Fitting an antibody to a VOC domain-containing protein

How do you grip a surface that is part aromatic and part acidic? Our target, a VOC domain-containing protein, offers tryptophan and tyrosine on its strands, with carboxylates nearby. Rings favor burial, while charges give up their water reluctantly. Every structure and binding effect we discuss is computed, not measured.

Here is the target: MYDHIGLRVRNLDASVRFYTAALAPLGHILCCKDETSAGLGPKGEPALWLYLDTTSTKGAAHIAFRANDHTAVARFHSEGLKAGGTDNGGAGPRADYGPTYYAAFLIDPDGNNIEAMSQ

And here is the starting antibody Fv: VH: QVQLQQPGAELVKPGASVKLSCKASGYNFRYLKMNWVKQRPGQGLEWIGNVLIIIGYINYNEKFKNKATLTVDTSSSTAYMQLSSLTSDDSAFYYCVRSDFGILDYWGQGTLVTVSA VL: EIVMTQAAPSVPVTPGESVSISCRSSKSLLNSDGNTNLNWFLQRPGQSPQLLIYRVSNRFSGVPDRFSGSGSETAFTLRTSRVEAEDVGVYYCMQSFLYPYTFGSGTKLELK

In silico complex, binder last:
Amino acid sequence: MYDHIGLRVRNLDASVRFYTAALAPLGHILCCKDETSAGLGPKGEPALWLYLDTTSTKGAAHIAFRANDHTAVARFHSEGLKAGGTDNGGAGPRADYGPTYYAAFLIDPDGNNIEAMSQ
Amino acid sequence: QVQLQQPGAELVKPGASVKLSCKASGYNFRYLKMNWVKQRPGQGLEWIGNVLIIIGYINYNEKFKNKATLTVDTSSSTAYMQLSSLTSDDSAFYYCVRSDFGILDYWGQGTLVTVSA
Amino acid sequence: EIVMTQAAPSVPVTPGESVSISCRSSKSLLNSDGNTNLNWFLQRPGQSPQLLIYRVSNRFSGVPDRFSGSGSETAFTLRTSRVEAEDVGVYYCMQSFLYPYTFGSGTKLELK
């Protein structure tokens, strides 16, 4: 299991808005933020670190977050769309990934492919 | 208790380098930023830069970009600042300061660097 | 970079007086998240600076309630309602809104 992930972001406020909204259904909150960096995760456990780099190129990462149930996956998708995410696959079964695999996908403000899944 | 321990003084020659240490205790060192601040005797305060320890994200005041190098050793909870090509203008107190995202809450006692031939 | 101006380099005081110390920034310190990143420090003789007030008006842990901060965007005031002997020293404002963080030149409280 990963301890933390760092993502360079071109616009910190936009990314904070997106991740705070998208990850809230998964039990994550904005733990800390200043003008150049932010930490998100469960309360007291910041593990996703966003840091400003206005010169960075389009993101190419794929990250999947675990969700507790199908409702959390669906809310990840709907809330992230409202908060500046781009649709990359609505909440639904992904039988080719597994018989109980349920997932949704968004593109974050920097172009990273962000997934929530439950089994 | 949060504590930031710095050596009291360093005497160095012009043209040399010095590496200042700041040992942190009483909190989770990796989750916050460590800042460095310069104060010439009897003068005001200048921010040198900081590091977000967990990811090694460093921001320098452009004035100090070619003078100071910030590093950390997370295994010993110690932040370092190396000052290079020392001149008399570098004679000052240097403080490490913890920040909780814009809140500079705990200060070390400072290290007095004296550059003298 | 943001220039922090403390126009008064010193303020002579008698214990028990109320005093105000002013600070101005060359740029608004109001962040998009609604916070205003203006801080106050006291440096007593022979000591490192210590935090008094953060984000304009929030007293740091252990700071007496006779200290208060106020202001908005570019103009800020630190007030102490009854000066005590321990309050003698240099007061600095600092902005933590944009890098590089910058300090005012300081205002010294001196006994008359």

Numbering runs sequentially along each chain. Binder residues are labelled heavy or light, and each variant is built on the best design so far, the incumbent.

We begin with heavy Tyr31Leu and Leu52Tyr, plus light Asn31Gly and Tyr101Ile. The originals respectively touch target Pro46, Trp49, Glu35 and, faintly, Asp34. Binding is expected to fall sharply. No reliable pose emerges, so contacts cannot tell us why.

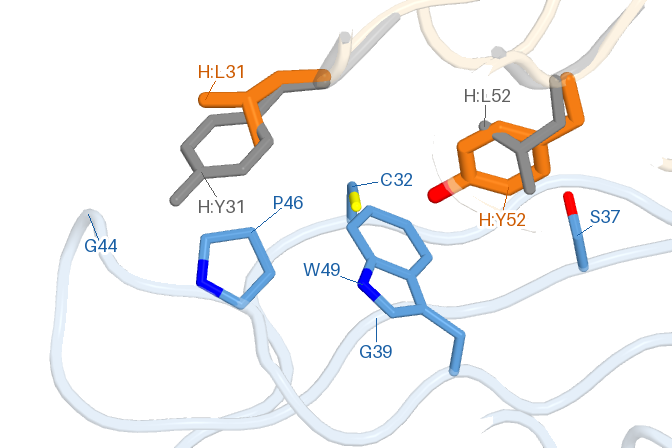
Heavy Leu52Tyr and Tyr31Leu overlaid on the starting pose, old side chains gray, new ones orange, and target residues including Pro46 and Trp49 blue. These views use one predicted model apiece and draw its polar contacts as dashes; the text goes by what most predictions agree on, which may be fewer bonds.

Take heavy Tyr31Phe and Leu52Met with light Tyr99Glu, replacing contacts to target Pro46, Trp49 and Thr36 respectively. Should we adopt them, the predicted hold is far weaker. The methionine packs broadly, but hydrogen bonds to target Thr36 and the target Leu52 backbone vanish. Glutamate may also be unwelcome beside an acidic stretch.

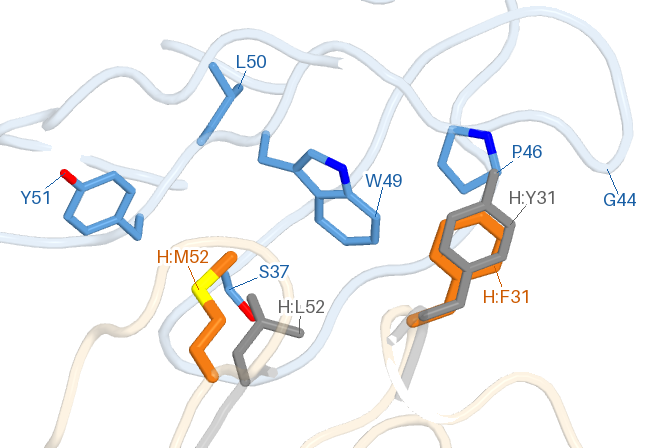
Heavy Leu52Met and Tyr31Phe with target Pro46, Trp49 and Tyr51.

Now consider heavy Arg30Lys and Phe101Trp with light Leu98Gln. The arginine pairs with target Asp3, the phenylalanine covers target Cys32, Lys33, Asp34, Ser37 and Trp49, and the leucine has no lasting contact. These are predicted to make the antibody bind better, and we keep all three. Lysine preserves the salt bridge, and tryptophan meets the same neighbors, perhaps filling the space more fully, though we cannot credit it alone.

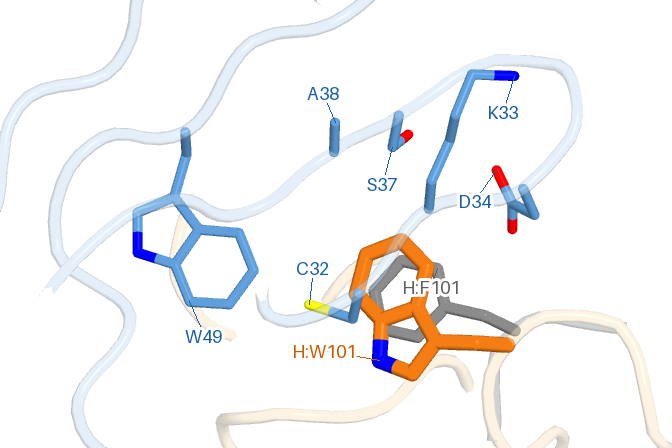
Heavy Phe101Trp with target Cys32, Asp34 and Trp49.

Light Tyr99Arg replaces a ring that lies against target Glu35 and Thr36 and hydrogen-bonds to the latter. The variant is computed to enhance affinity and becomes the incumbent. Arginine retains only the Thr36 packing, so the gain may reflect longer-range attraction to the target's acids.

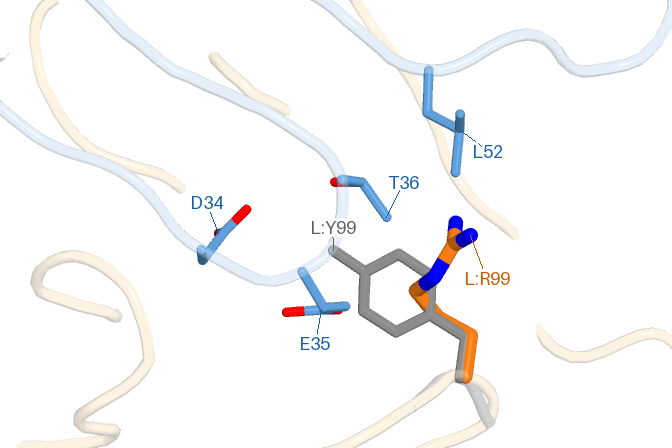
Light Tyr99Arg with target Asp34, Glu35 and Thr36.

Light Ser96Asn changes a residue grazing target Glu35. Binding is expected to stay about level, and the incumbent stands. Asparagine's contact is just as marginal.

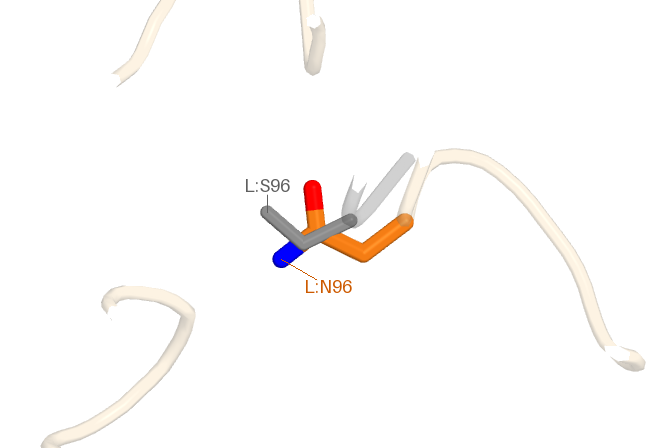
Light Ser96Asn, with no target residue near enough to draw.

Next come heavy Tyr57Lys and Gly102Pro with light Ser96Lys and Arg99Lys. The tyrosine touches target Thr36 and Tyr51 and hydrogen-bonds to the target Leu52 backbone. Glycine and serine skim target Asp34 and Glu35, while arginine meets target Thr36. With these adopted, the modelled grip is much weaker. No pose is trustworthy, but added positive charge apparently is not sufficient.

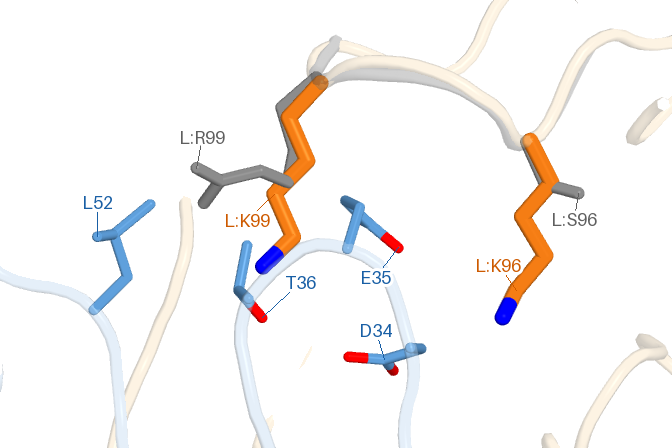
Light Arg99Lys and Ser96Lys overlaid on the incumbent's pose, with target Glu35 and Thr36.

Heavy Ile55Leu moves a branch in a side chain resting on target Trp49 and Tyr51. It makes predicted binding worse. Leucine trades target Tyr51 for Gly6, and heavy Tyr57 loses its backbone hydrogen bond, suggesting that shape matters even between isomers.

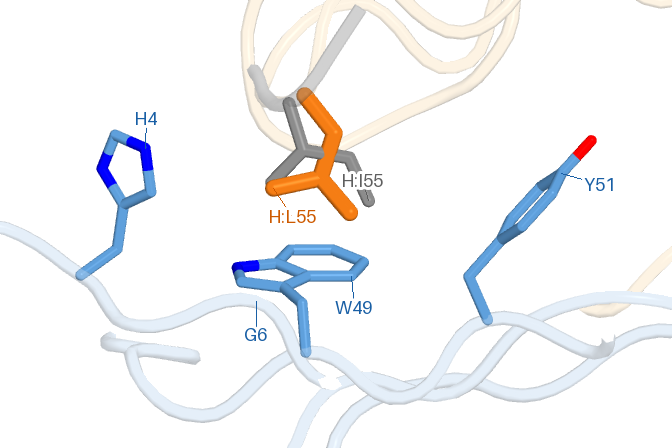
Heavy Ile55Leu with target Gly6, Trp49 and Tyr51.

Consider heavy Tyr31Asn, Lys33Asp and Ile55Gly with light Phe97Leu. Tyrosine and isoleucine both cover target Trp49, and phenylalanine brushes target Glu35. Lysine pairs with target Asp34 and hydrogen-bonds to target Thr36 and Ser37. The variant is computed to lower affinity greatly. Without a dependable pose, we can only suspect acid facing acid, and lost hydrophobic cover.

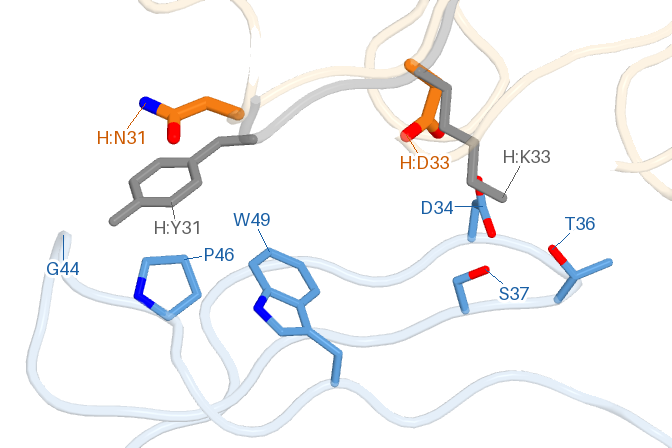
Heavy Tyr31Asn and Lys33Asp overlaid on the incumbent's pose, with target Asp34 and Trp49.

Now try heavy Asn28Thr and Ile103Val with light Phe97Leu. Only the phenylalanine reaches the target, just grazing Glu35. Expected binding stays roughly level, so we keep the incumbent. Leucine grazes it too, and these positions seem peripheral.

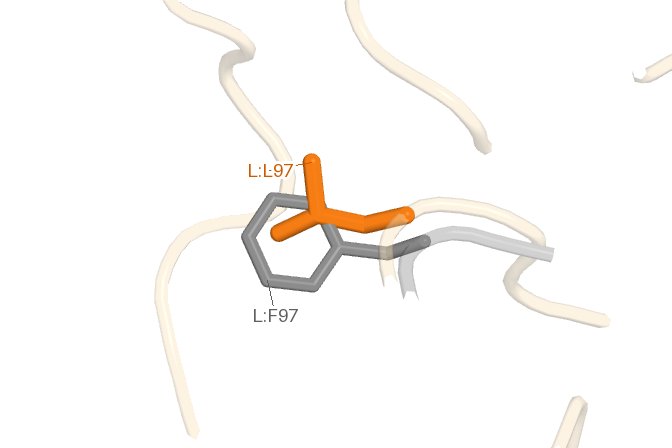
Light Phe97Leu, with no target residue near enough to draw.

Heavy Gly102Asn adds a side chain where glycine scarcely meets target Asp34. Should we adopt it, the target is predicted to be held far more weakly. Yet asparagine now rests against that aspartate. Perhaps it crowds the partner of heavy Lys33, or the loop needs glycine's backbone freedom.

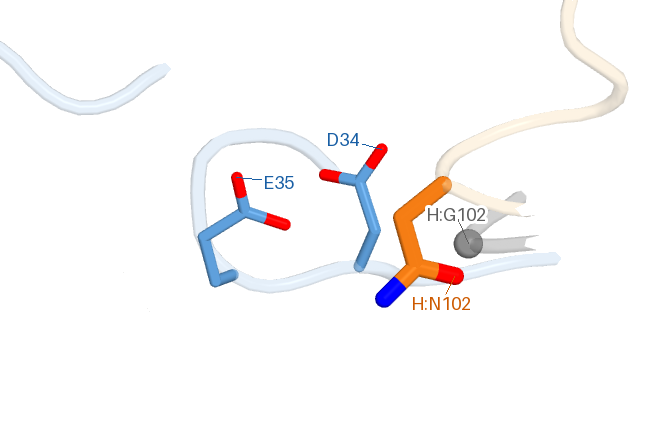
Heavy Gly102Asn with target Asp34 and Glu35.

Heavy Ile54Val trims a residue that sits against target His4 and Trp49, with a backbone hydrogen bond to the histidine. It makes little difference to modelled binding, and isoleucine stays. Valine loses the bond but keeps both packing partners, which seems sufficient.

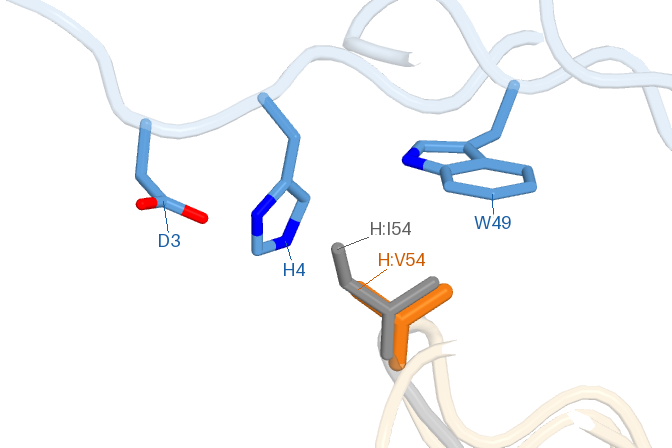
Heavy Ile54Val with target His4 and Trp49.

Take heavy Tyr31Phe and Gly102Val with light Ser32Lys. Tyrosine covers target Pro46 and Trp49, glycine skims target Asp34, and serine hydrogen-bonds to target Asp13. This variant is predicted to be strongly affinity-lowering. Lysine gains a salt bridge to target Asp13, but phenylalanine hardly reaches the target, valine presses on target Asp34, and heavy Lys33 loses its bond to target Thr36. Replacing glycine is again a suspect.

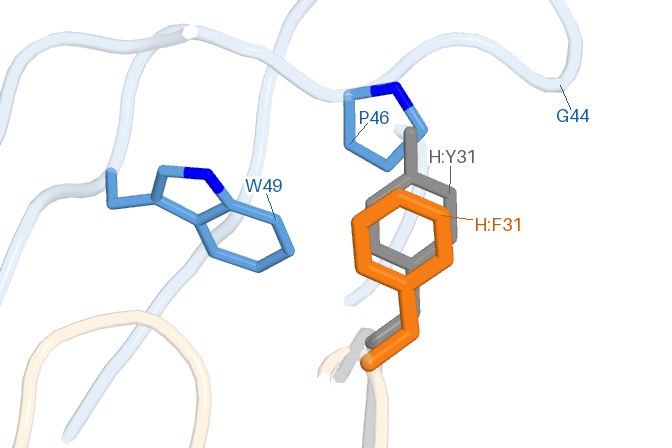
Heavy Tyr31Phe with target Pro46 and Trp49.

Heavy Tyr31Asn, Ile55Pro, Tyr57Asp and Gly102Ala change three residues lying on target Trp49 or Tyr51, plus the glycine beside target Asp34. Binding is expected to drop steeply. The pose is unresolved, though stripping cover from the target's rings is a plausible cause.

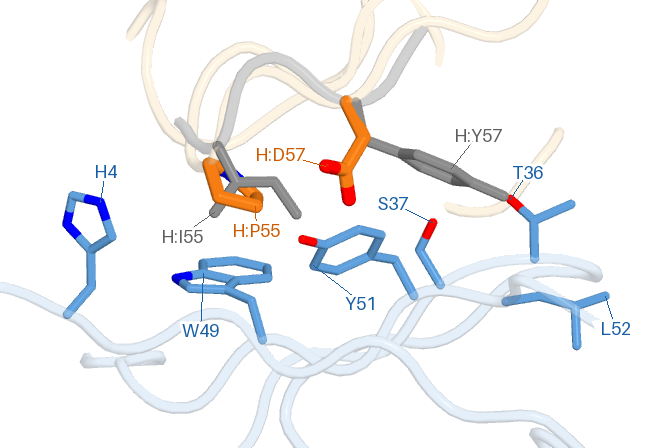
Heavy Tyr57Asp and Ile55Pro overlaid on the incumbent's pose, with target Trp49 and Tyr51.

Heavy Ile54Phe puts a ring where isoleucine meets target His4 and Trp49. With it, the computed hold is far weaker, and no convincing pose appears. Since valine was tolerated, the ring may simply be too bulky.

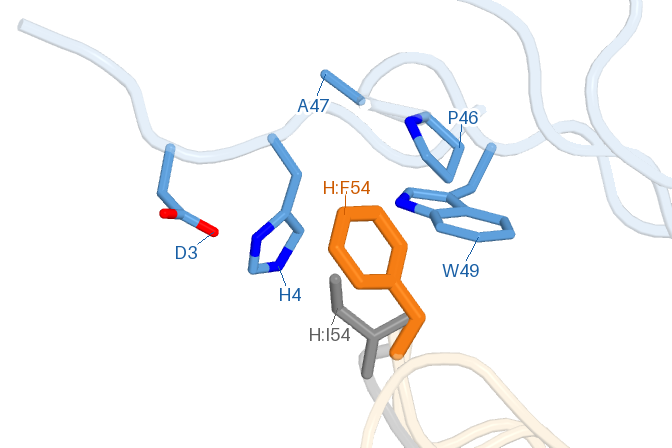
Heavy Ile54Phe overlaid on the incumbent's pose, with target His4 and Trp49.

Consider light Asn37Met, Val56Ala, Ser96Asn and Phe97Val. The first two positions lack stable target contact, and the others brush target Glu35. Together they make predicted binding better, and all four carry forward. Their own contacts are unchanged, but light Asp33 now forms a salt bridge with target Lys33, while also nearing the like-charged target Asp13. The loop may have shifted, though no single substitution earns the credit.

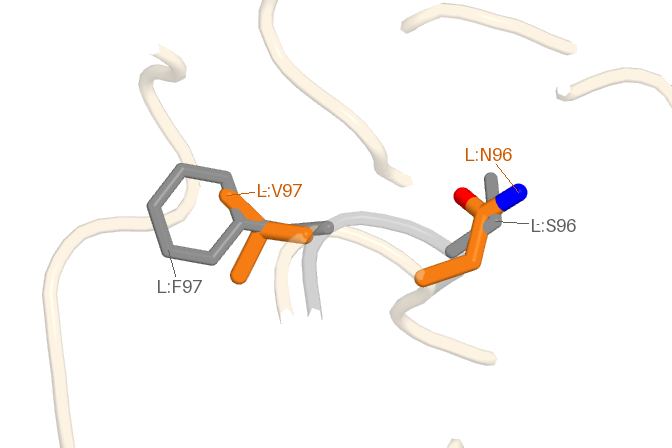
Light Ser96Asn and Phe97Val, with no target residue near enough to draw.

Now take heavy Ile55Thr and Gly102Leu with light Tyr101Phe. Isoleucine covers target Trp49 and Tyr51, glycine borders target Asp34, and tyrosine packs against and hydrogen-bonds to target Glu35. The variant is modelled as sharply affinity-lowering, with no credible pose. Added polarity, crowding and the missing hydroxyl could each contribute.

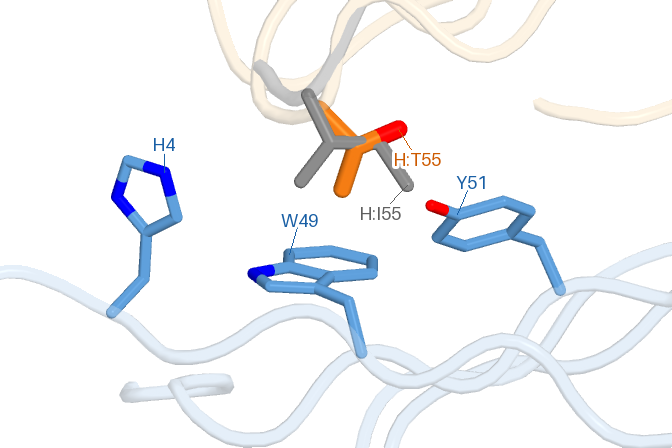
Heavy Ile55Thr with target His4, Trp49 and Tyr51.

Heavy Ile54Phe returns on the updated incumbent, where isoleucine still touches target His4 and Trp49. Binding is again expected to decrease greatly. This time the ring is placed against both residues, so lost packing does not explain the result, and an awkward fit remains our inference.

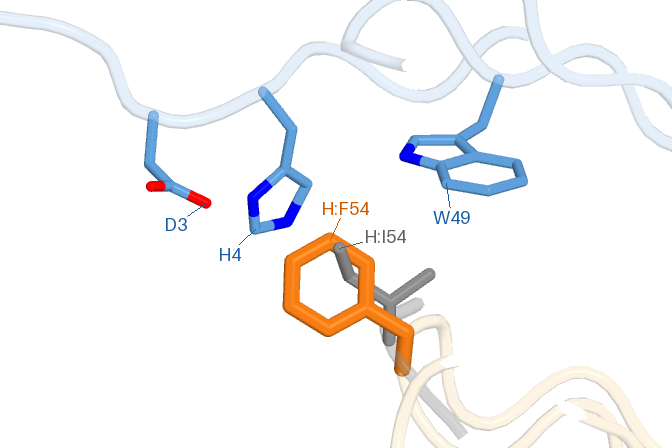
Heavy Ile54Phe with target Asp3, His4 and Trp49.

The best design therefore carries heavy Arg30Lys and Phe101Trp, with light Asn37Met, Val56Ala, Ser96Asn, Phe97Val, Leu98Gln and Tyr99Arg. It is predicted to bind far better than the start, through a confidently modelled interface.

Here is its sequence: VH: QVQLQQPGAELVKPGASVKLSCKASGYNFKYLKMNWVKQRPGQGLEWIGNVLIIIGYINYNEKFKNKATLTVDTSSSTAYMQLSSLTSDDSAFYYCVRSDWGILDYWGQGTLVTVSA VL: EIVMTQAAPSVPVTPGESVSISCRSSKSLLNSDGNTMLNWFLQRPGQSPQLLIYRASNRFSGVPDRFSGSGSETAFTLRTSRVEAEDVGVYYCMQNVQRPYTFGSGTKLELK

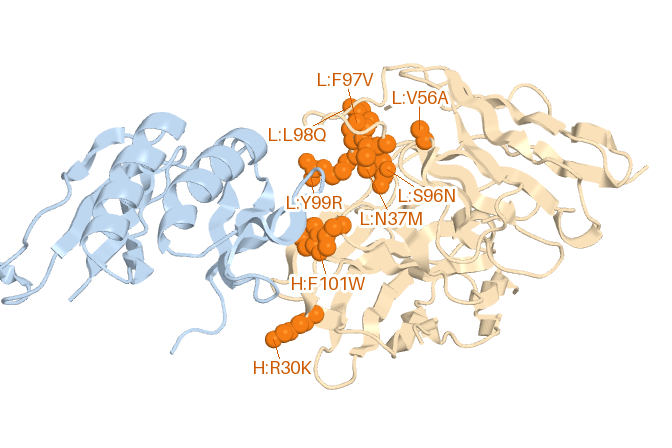
The final complex, target pale blue and binder pale orange, with side chains that differ from the start as orange spheres.

So what does this target want? The predictions favor hydrophobic cover for target Trp49 and Tyr51: isoleucine or valine at heavy 54, isoleucine at heavy 55, tyrosines at heavy 31 and 57, and a large aromatic at heavy 101. Around that core they favor polar partners, with heavy Lys33 on target Asp34, light Tyr101 on target Glu35, light Arg99 by target Thr36, light Ser32 on target Asp13, and light Asp33 on target Lys33.

They disfavor a ring at heavy 54, leucine at heavy 55, and replacing heavy Gly102, although only asparagine was tested there alone. Less certainly, they discourage new acids facing the target's acidic stretch. An extra contact is no guarantee of better predicted binding here, and sometimes the preferred side chain is none at all.